Nanobody design against a putative transcriptional regulator from Rhizobiaceae

The nanobody covers a surface of this putative regulator where helices meet strands and a short loop. The helices present aliphatic side chains among charged ones, while the strands and loop carry an arginine and a lysine.

Target sequence: MASPDKPEADEWKARVLHAFAHPNRLKILLMLHQGKQSVGMLARELGVSETTVLKHLVVLRTSNIIVMRREGKAVFYEMAAPEWGAFLTLALDIPMRSDSGR

Starting nanobody: QVQLQESGGGLVQAGGSLRLSCAASGRLSDFYAVGWFRQAPGKEREFVAAVDIRDGDTYYADSVKGRFTISRDNAKNTVFLQMNSLKPEDTAVYYCAGTETSKGLSGSEFYFYWGKGTQVTVSS

This is the structural model for those sequences.
Amino acid sequence: MASPDKPEADEWKARVLHAFAHPNRLKILLMLHQGKQSVGMLARELGVSETTVLKHLVVLRTSNIIVMRREGKAVFYEMAAPEWGAFLTLALDIPMRSDSGR
Amino acid sequence: QVQLQESGGGLVQAGGSLRLSCAASGRLSDFYAVGWFRQAPGKEREFVAAVDIRDGDTYYADSVKGRFTISRDNAKNTVFLQMNSLKPEDTAVYYCAGTETSKGLSGSEFYFYWGKGTQVTVSS
């Protein structure tokens, strides 16, 4: 029986996992887990240009991990749902494994 | 992913008018602003106009101020560029672009969503 289920769902899941797979995006997500942030705050903390941060934010936003919010002319980003924070916390708690044995 | 598609380009005599449309496949409110840029053959892409999607505030390059009007219709997810008093120097491919930042609305480096472009040709 062919399962018609979810090639779109698997592609979406892969895009989501890809969105996490960058050191700067992990740092961005950590900051967003703590509260909403502007592009300027993120760029200063990461030590990179605002256009570099914006490229990362586009990846995260198009994967629906974060949302953009406006307050007047000010723009902020925040996590789209608390589940992303929980996932991030679990992923970052994975211990780095030595290959020389322990 | 949100896509932008321009329409309304064509051939027009100097002094004439043309209206460009930029349709978004998603919500315009996903952008801070939408702008128009243009590029003539052999020249760098240049800013034309931008509109703040939420507030409706508009911004224009000096070369088009008073002749071009940008507007948006959030219900139709469309941005318009009304071009009046056209000159041969306005001949270019016109690109619609979206940005998520308030920073540098005239700088193409802050726009990460681009249409394919529509040709505008103004004959003398």
């Amino acid at each position: 029986m062919a399962s018609p289920d979810k090639p779109e769902a698997d592609e979406w899941k892969a895009r989501v996992l890809h969105a996490f797979a960058h050191p700067n995006r992990l740092k961005i997500l950590l900051m967003l887990h703590q509260g909403k942030q502007s592009v300027g705050m993120l760029a200063r903390e990461l030590g990179v240009s605002e256009t570099t941060v914006l490229k990362h934010l586009v990846v995260l936003r198009t994967s629906n991990i974060i949302v953009m919010r406006r307050e007047g002319k000010a723009v902020f980003y925040e996590m789209a749902a608390p589940e992303w924070g929980a996932f991030l916390t679990l992923a970052l708690d994975i211990p780095m494994r030595s290959d020389s044995g322990r | 992913q949100v896509q932008l598609q321009e329409s309304g380009g064509g051939l027009v005599q100097a002094g004439g008018s043309l209206r460009l449309s930029c349709a978004a496949s998603g919500r315009l409110s996903d952008f801070y602003a939408v702008g128009w840029f243009r590029q003539a053959p052999g020249k760098e892409r240049e800013f034309v106009a931008a509109v703040d999607i939420r507030d409706g505030d508009t911004y224009y390059a000096d070369s088009v101020k008073g002749r071009f009007t940008i507007s948006r219709d959030n219900a139709k997810n469309t941005v318009f560029l009304q071009m009046n008093s056209l000159k041969p120097e306005d001949t270019a491919v016109y690109y619609c672009a979206g940005t998520e930042t308030s920073k540098g609305l005239s700088g193409s480096e802050f726009y990460f969503y681009w249409g394919k472009g529509t040709q505008v040709t103004v004959s003398s």

All structures and binding effects here are computed, not measured. Numbering runs sequentially along each chain, without an antibody scheme. Each step modifies the parent, the best design so far, and every replacement is in the binder.

1. Ser29Tyr + Glu100Trp. In CDR1, Ser29 grazes target Met68; in CDR3, Glu100 salt-bridges target Arg61 and hydrogen-bonds to Tyr77. The predicted effect is negative. No reliable pose emerges, but lost charge pairing or crowding by the new rings could be responsible.

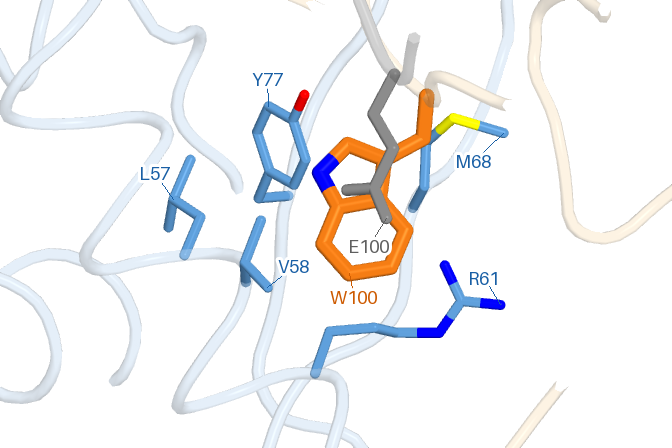
Glu100Trp near target Arg61 and Tyr77, with the old side chain gray, the new one orange and target residues blue. Dashes in these pictures mark polar contacts in a single prediction; only those that persist from model to model count as bonds in the text.

2. Tyr32Arg + Thr101Ile + Tyr113Asn. Tyr32 lies against target Arg70, Lys73 and Val75, Thr101 against target Leu54, and Tyr113 against target Val58. The variant ranks far lower and cannot be placed confidently. Losing two rings while adding positive charge beside a basic patch is a plausible cause.

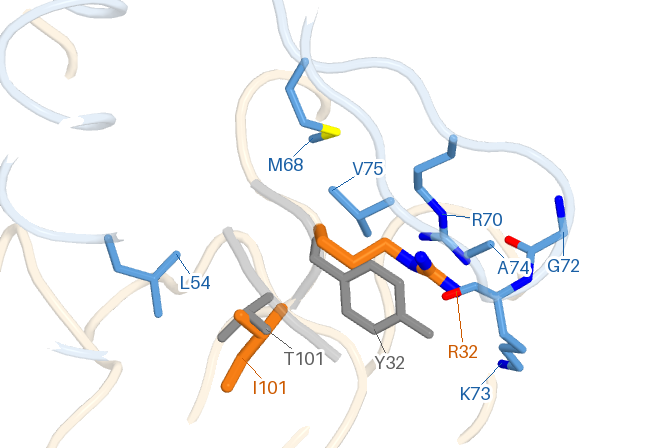
Tyr32Arg + Thr101Ile, overlaid on the parent's pose, near target Leu54, Arg70 and Lys73.

3. Ser29Gly + Ser102Arg + Phe112Tyr. The serines brush target Met68 and Lys73, respectively, while Phe112 rests on target Leu54, Lys55 and Val58. The predicted effect is strongly negative. The new contacts are uncertain: arginine may repel target Lys73, or the added hydroxyl may suit the aliphatic patch poorly.

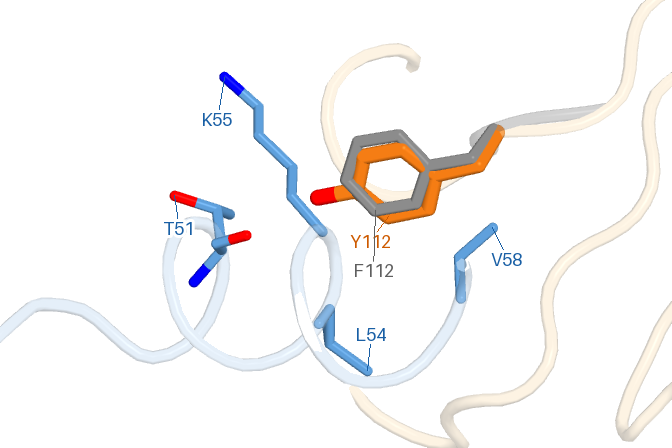
Phe112Tyr, overlaid on the parent's pose, beside target Leu54, Lys55 and Val58.

4. Tyr32Ser + Glu100Thr. Tyr32 covers target Arg70, Lys73 and Val75, and Glu100 pairs with target Arg61. This design ranks far below the parent, with no dependable pose. The smaller side chains presumably give up both ring packing and a salt bridge, whose costs cannot be separated.

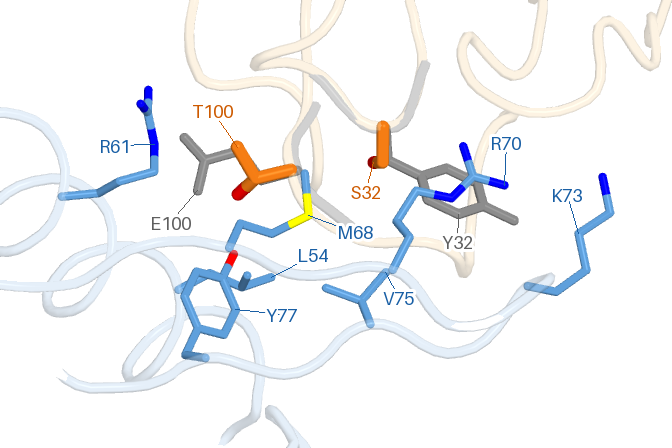
Tyr32Ser + Glu100Thr, superimposed on the parent's pose, with target Arg61, Arg70 and Val75.

5. Phe110Gln + Tyr113Pro. Phe110 contacts target Thr51 and Leu54, and Tyr113 contacts target Val58. The result ranks much lower, and its placement is unresolved. Glutamine likely covers the helical surface less well than a ring, and proline may distort CDR3.

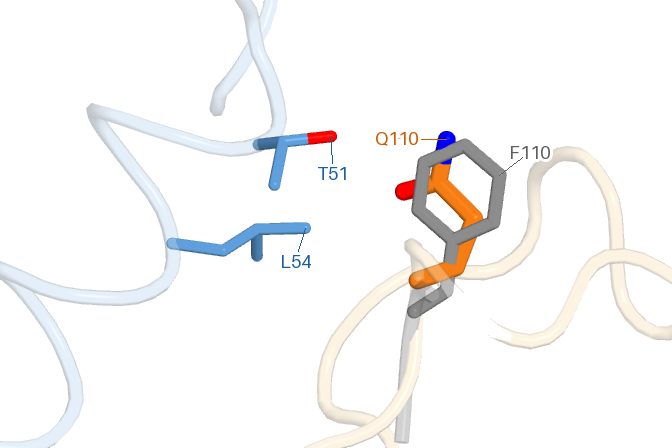
Phe110Gln beside target Thr51 and Leu54.

6. Asp52Glu + Tyr113His. Asp52, in CDR2, forms salt bridges with target Arg70 and Lys73; Tyr113 sits on target Val58. Both replacements are chemically modest, yet the predicted effect is strongly negative. Without a trustworthy pose, the longer acid and the smaller, more polar ring both remain suspects.

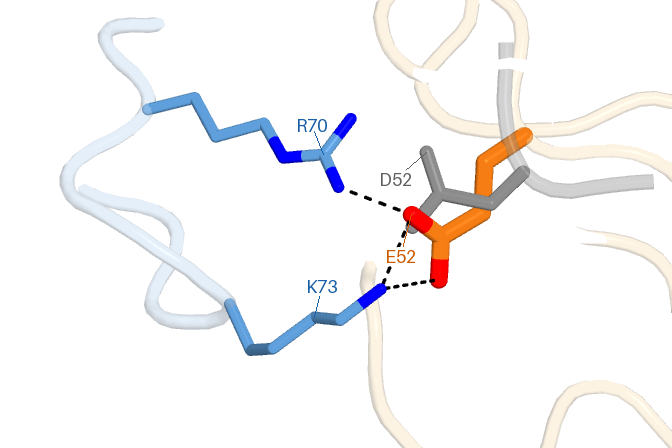
Asp52Glu beside target Arg70 and Lys73.

7. Asp57His + Thr101Asp. Asp57 pairs with target Lys73, and Thr101 touches target Leu54. The variant ranks far lower, with uncertain geometry. It probably loses a salt bridge while putting an acid beside the target's nonpolar Leu54 and acidic Glu50.

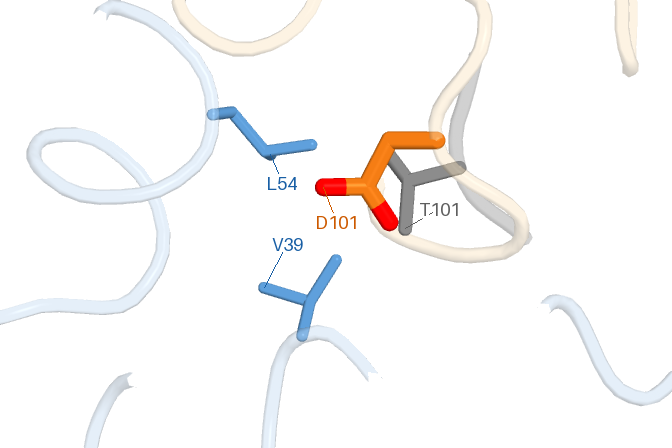
Thr101Asp, overlaid on the parent's pose, near target Val39 and Leu54.

8. Tyr32Trp + Thr101His. Tyr32 fits against target Arg70, Lys73 and Val75, while Thr101 meets target Leu54. The predicted effect is negative. No convincing complex is available to explain it, though tryptophan may be too bulky for the tyrosine's site.

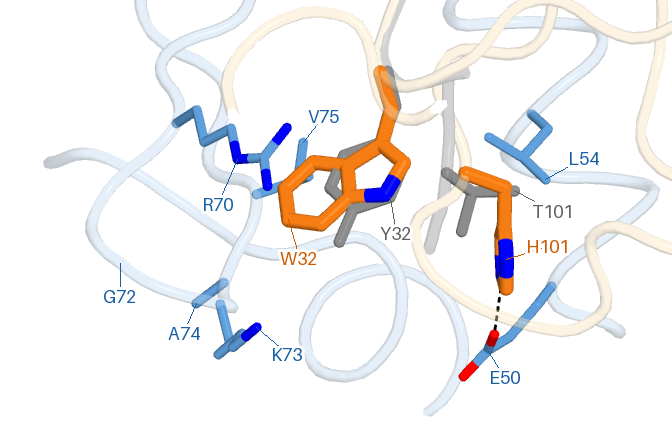
Tyr32Trp + Thr101His with target Glu50, Leu54, Arg70 and Lys73.

9. Ile53Val + Asp57Ala + Tyr113Leu. Ile53 skims target Arg70, Asp57 salt-bridges target Lys73, and Tyr113 leans on target Val58. The design ranks lower, so the starting sequence remains the parent. The pose is unclear, but removing the acid or the ring could account for the decline.

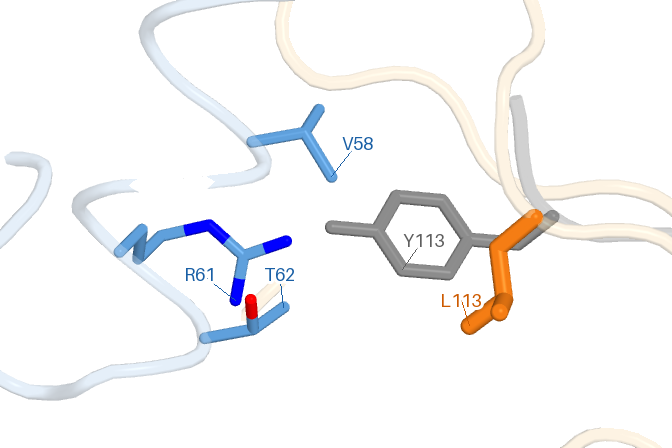
Tyr113Leu near target Val58, Arg61 and Thr62.

10. Asp30Tyr + Ile53Ser. Asp30 has only marginal contact with target Arg61 and Met68, as does Ile53 with target Arg70. The variant ranks higher and becomes the parent. Tyr30 lies against target Arg61 and makes a backbone hydrogen bond to it, while binder Tyr32 gains a backbone hydrogen bond to target Arg70. Ser53 stays peripheral, so a ring lying along arginine is the likelier benefit, although the replacements are not tested separately.

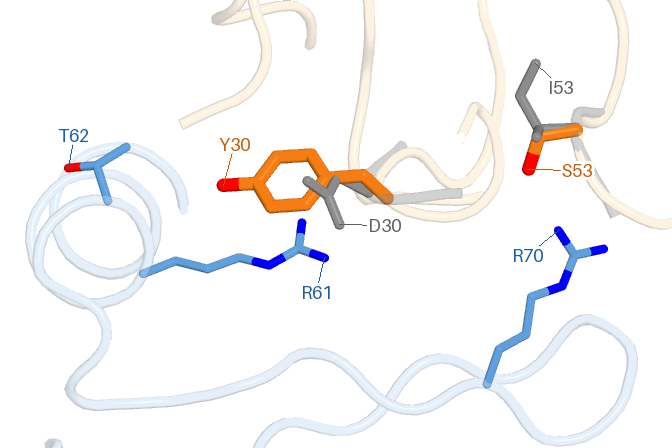
Asp30Tyr + Ile53Ser with target Arg61, Thr62 and Arg70.

11. Arg54Glu + Thr101Tyr. Binder Arg54 hydrogen-bonds to the backbone of target Arg70 and Gly72, with its charge close to that of Arg70; Thr101 touches target Leu54. The predicted effect is positive, and both replacements carry forward. Glu54 salt-bridges target Arg70, and Tyr101 covers target Leu54 and Glu50, hydrogen-bonding to the latter. Turning repulsion into attraction and adding a ring apparently outweigh the lost backbone bonds and some lost packing by binder Lys103 and Phe110.

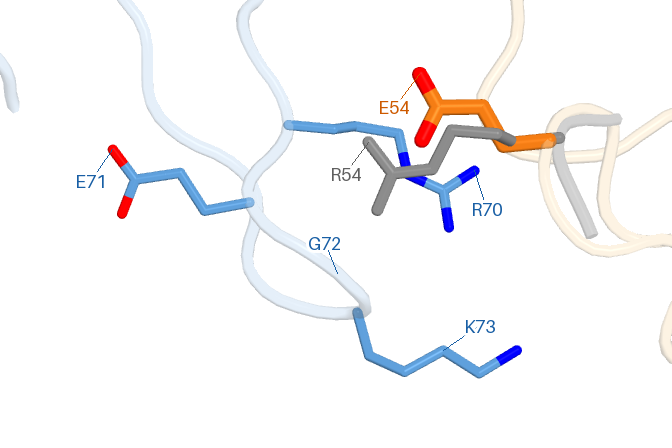
Arg54Glu beside target Arg70, Gly72 and Lys73.

12. Ser102Trp + Lys103Trp. Ser102 lightly contacts target Lys73 and Val75, and Lys103 pairs with target Glu50. This variant ranks much lower and has no reliable pose. The salt bridge is no longer possible, and adjacent tryptophans may overcrowd the loop.

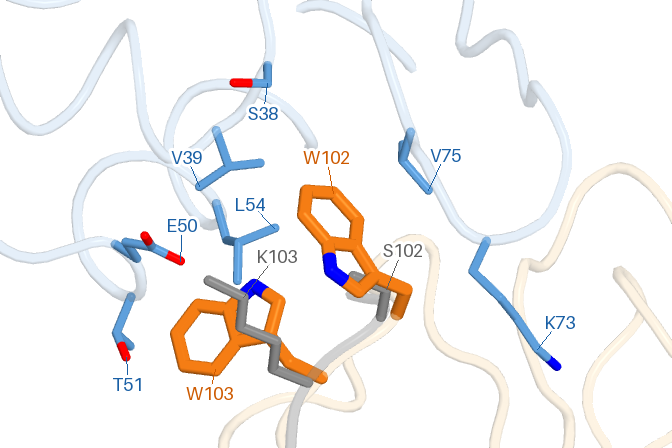
Ser102Trp + Lys103Trp, superimposed on the parent's pose, near target Glu50, Lys73 and Val75.

13. Tyr30Val + Glu100Asp + Ser102Ala. Tyr30 rests on target Arg61, Glu100 bonds to target Arg61 and Tyr77, and Ser102 grazes target Lys73 and Val75. The predicted effect is negative. Asp100 preserves the polar contacts and Ala102 remains marginal, whereas Val30 keeps the backbone bond but loses the packing. That points tentatively to the missing ring.

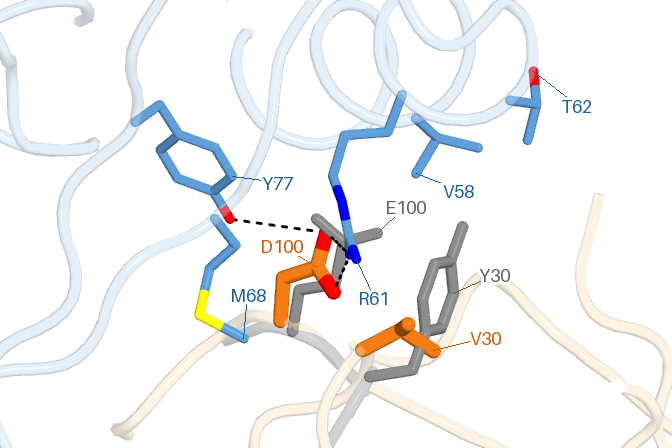
Tyr30Val + Glu100Asp near target Arg61, Met68 and Tyr77.

14. Tyr30Asp + Asp52Glu + Phe112Val. Tyr30 engages target Arg61, Asp52 bridges target Arg70 and Lys73, and Phe112 spans target Leu54, Lys55 and Val58. The design ranks far below the parent. Glu52 retains both salt bridges, but Asp30 hardly reaches the target, Val112 touches only target Val58, and binder Gln1 leaves target Thr62. Lost aromatic packing probably outweighs new contacts from binder Tyr101, Ser102 and Glu109.

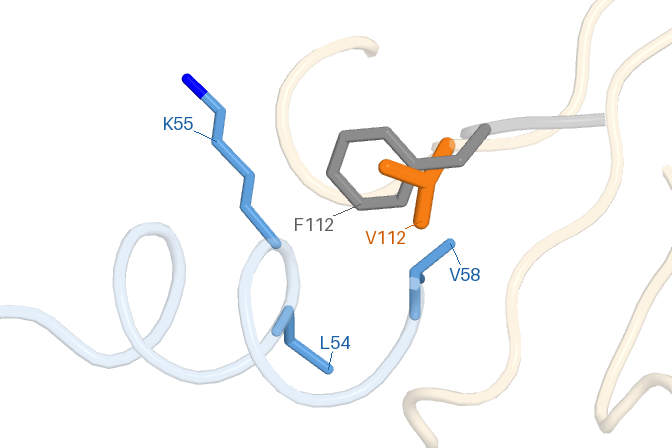
Phe112Val beside target Leu54, Lys55 and Val58.

15. Ser53Ile + Glu100Ala + Glu109Asp. Ser53 brushes target Arg70, Glu100 bonds to target Arg61 and Tyr77, and Glu109 has no consistent contact. The variant ranks higher and takes over as parent. Ala100 gives up the salt bridge but makes a backbone hydrogen bond to target Tyr77; Ile53 and Asp109 only skim the target. Binder Tyr101 now reaches target Val39, and Phe110 gains target Glu50 and Leu54. A smaller residue at 100 may let CDR3 settle closer, though its contribution is not isolated.

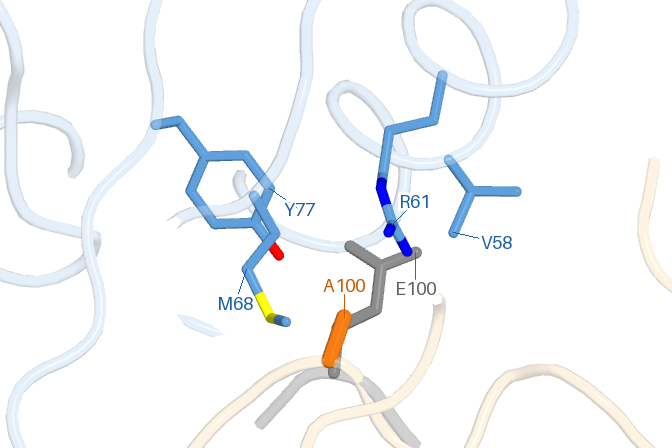
Glu100Ala near target Val58, Arg61 and Tyr77.

16. Tyr30Glu + Tyr101Arg + Lys103Asn. Tyr30 lies along target Arg61, Tyr101 covers target Val39, Glu50 and Leu54, and Lys103 salt-bridges target Glu50. The predicted effect is strongly negative, with no credible pose. The new charges look complementary to the target but probably cannot make up for two rings and the lysine.

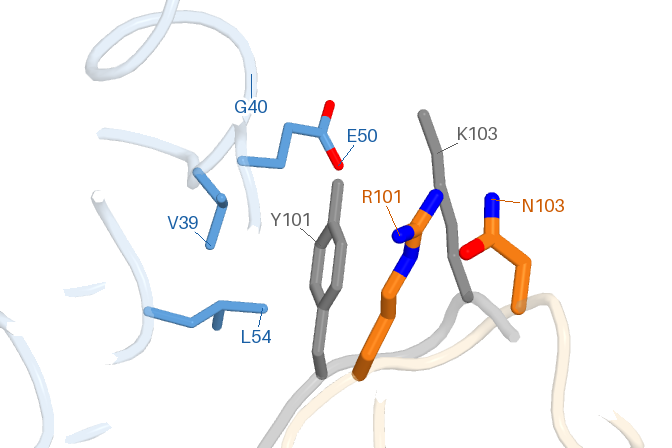
Tyr101Arg + Lys103Asn, overlaid on the parent's pose, near target Val39, Glu50 and Leu54.

The best design comes from step 15. It ranks far higher than the start and has a confidently predicted interface. With position 53 back to isoleucine, its net replacements are Asp30Tyr + Arg54Glu + Glu100Ala + Thr101Tyr + Glu109Asp.

Final nanobody: QVQLQESGGGLVQAGGSLRLSCAASGRLSYFYAVGWFRQAPGKEREFVAAVDIEDGDTYYADSVKGRFTISRDNAKNTVFLQMNSLKPEDTAVYYCAGTAYSKGLSGSDFYFYWGKGTQVTVSS

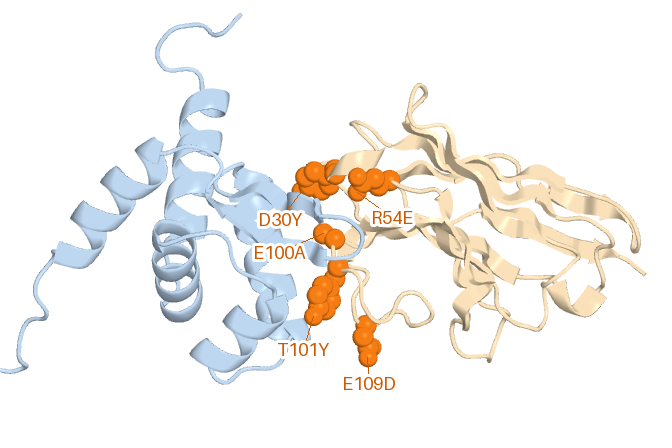
The final complex, with the target pale blue, the binder pale orange and side chains that differ from the start as orange spheres.

The predictions favor acids facing target Arg70 and Lys73, supplied by binder Asp52, Glu54, Asp55 and Asp57, with Tyr32 packed alongside. On the helical surface they favor aromatic rings: Tyr30 against target Arg61, Tyr101 across target Val39, Glu50 and Leu54, and Phe110, Phe112 and Tyr113 along the stretch from target Thr51 to Val58. Binder Lys103 provides a positive partner for target Glu50, while position 100 can be small and bond through its backbone.

Because the replacements always come in groups, these individual preferences are inferences. Overall, the predictions disfavor stripping out the interface rings, placing positive charge near the target's basic patch, neutralizing the CDR2 acids, and introducing tryptophan at binder positions 32, 100, 102 or 103.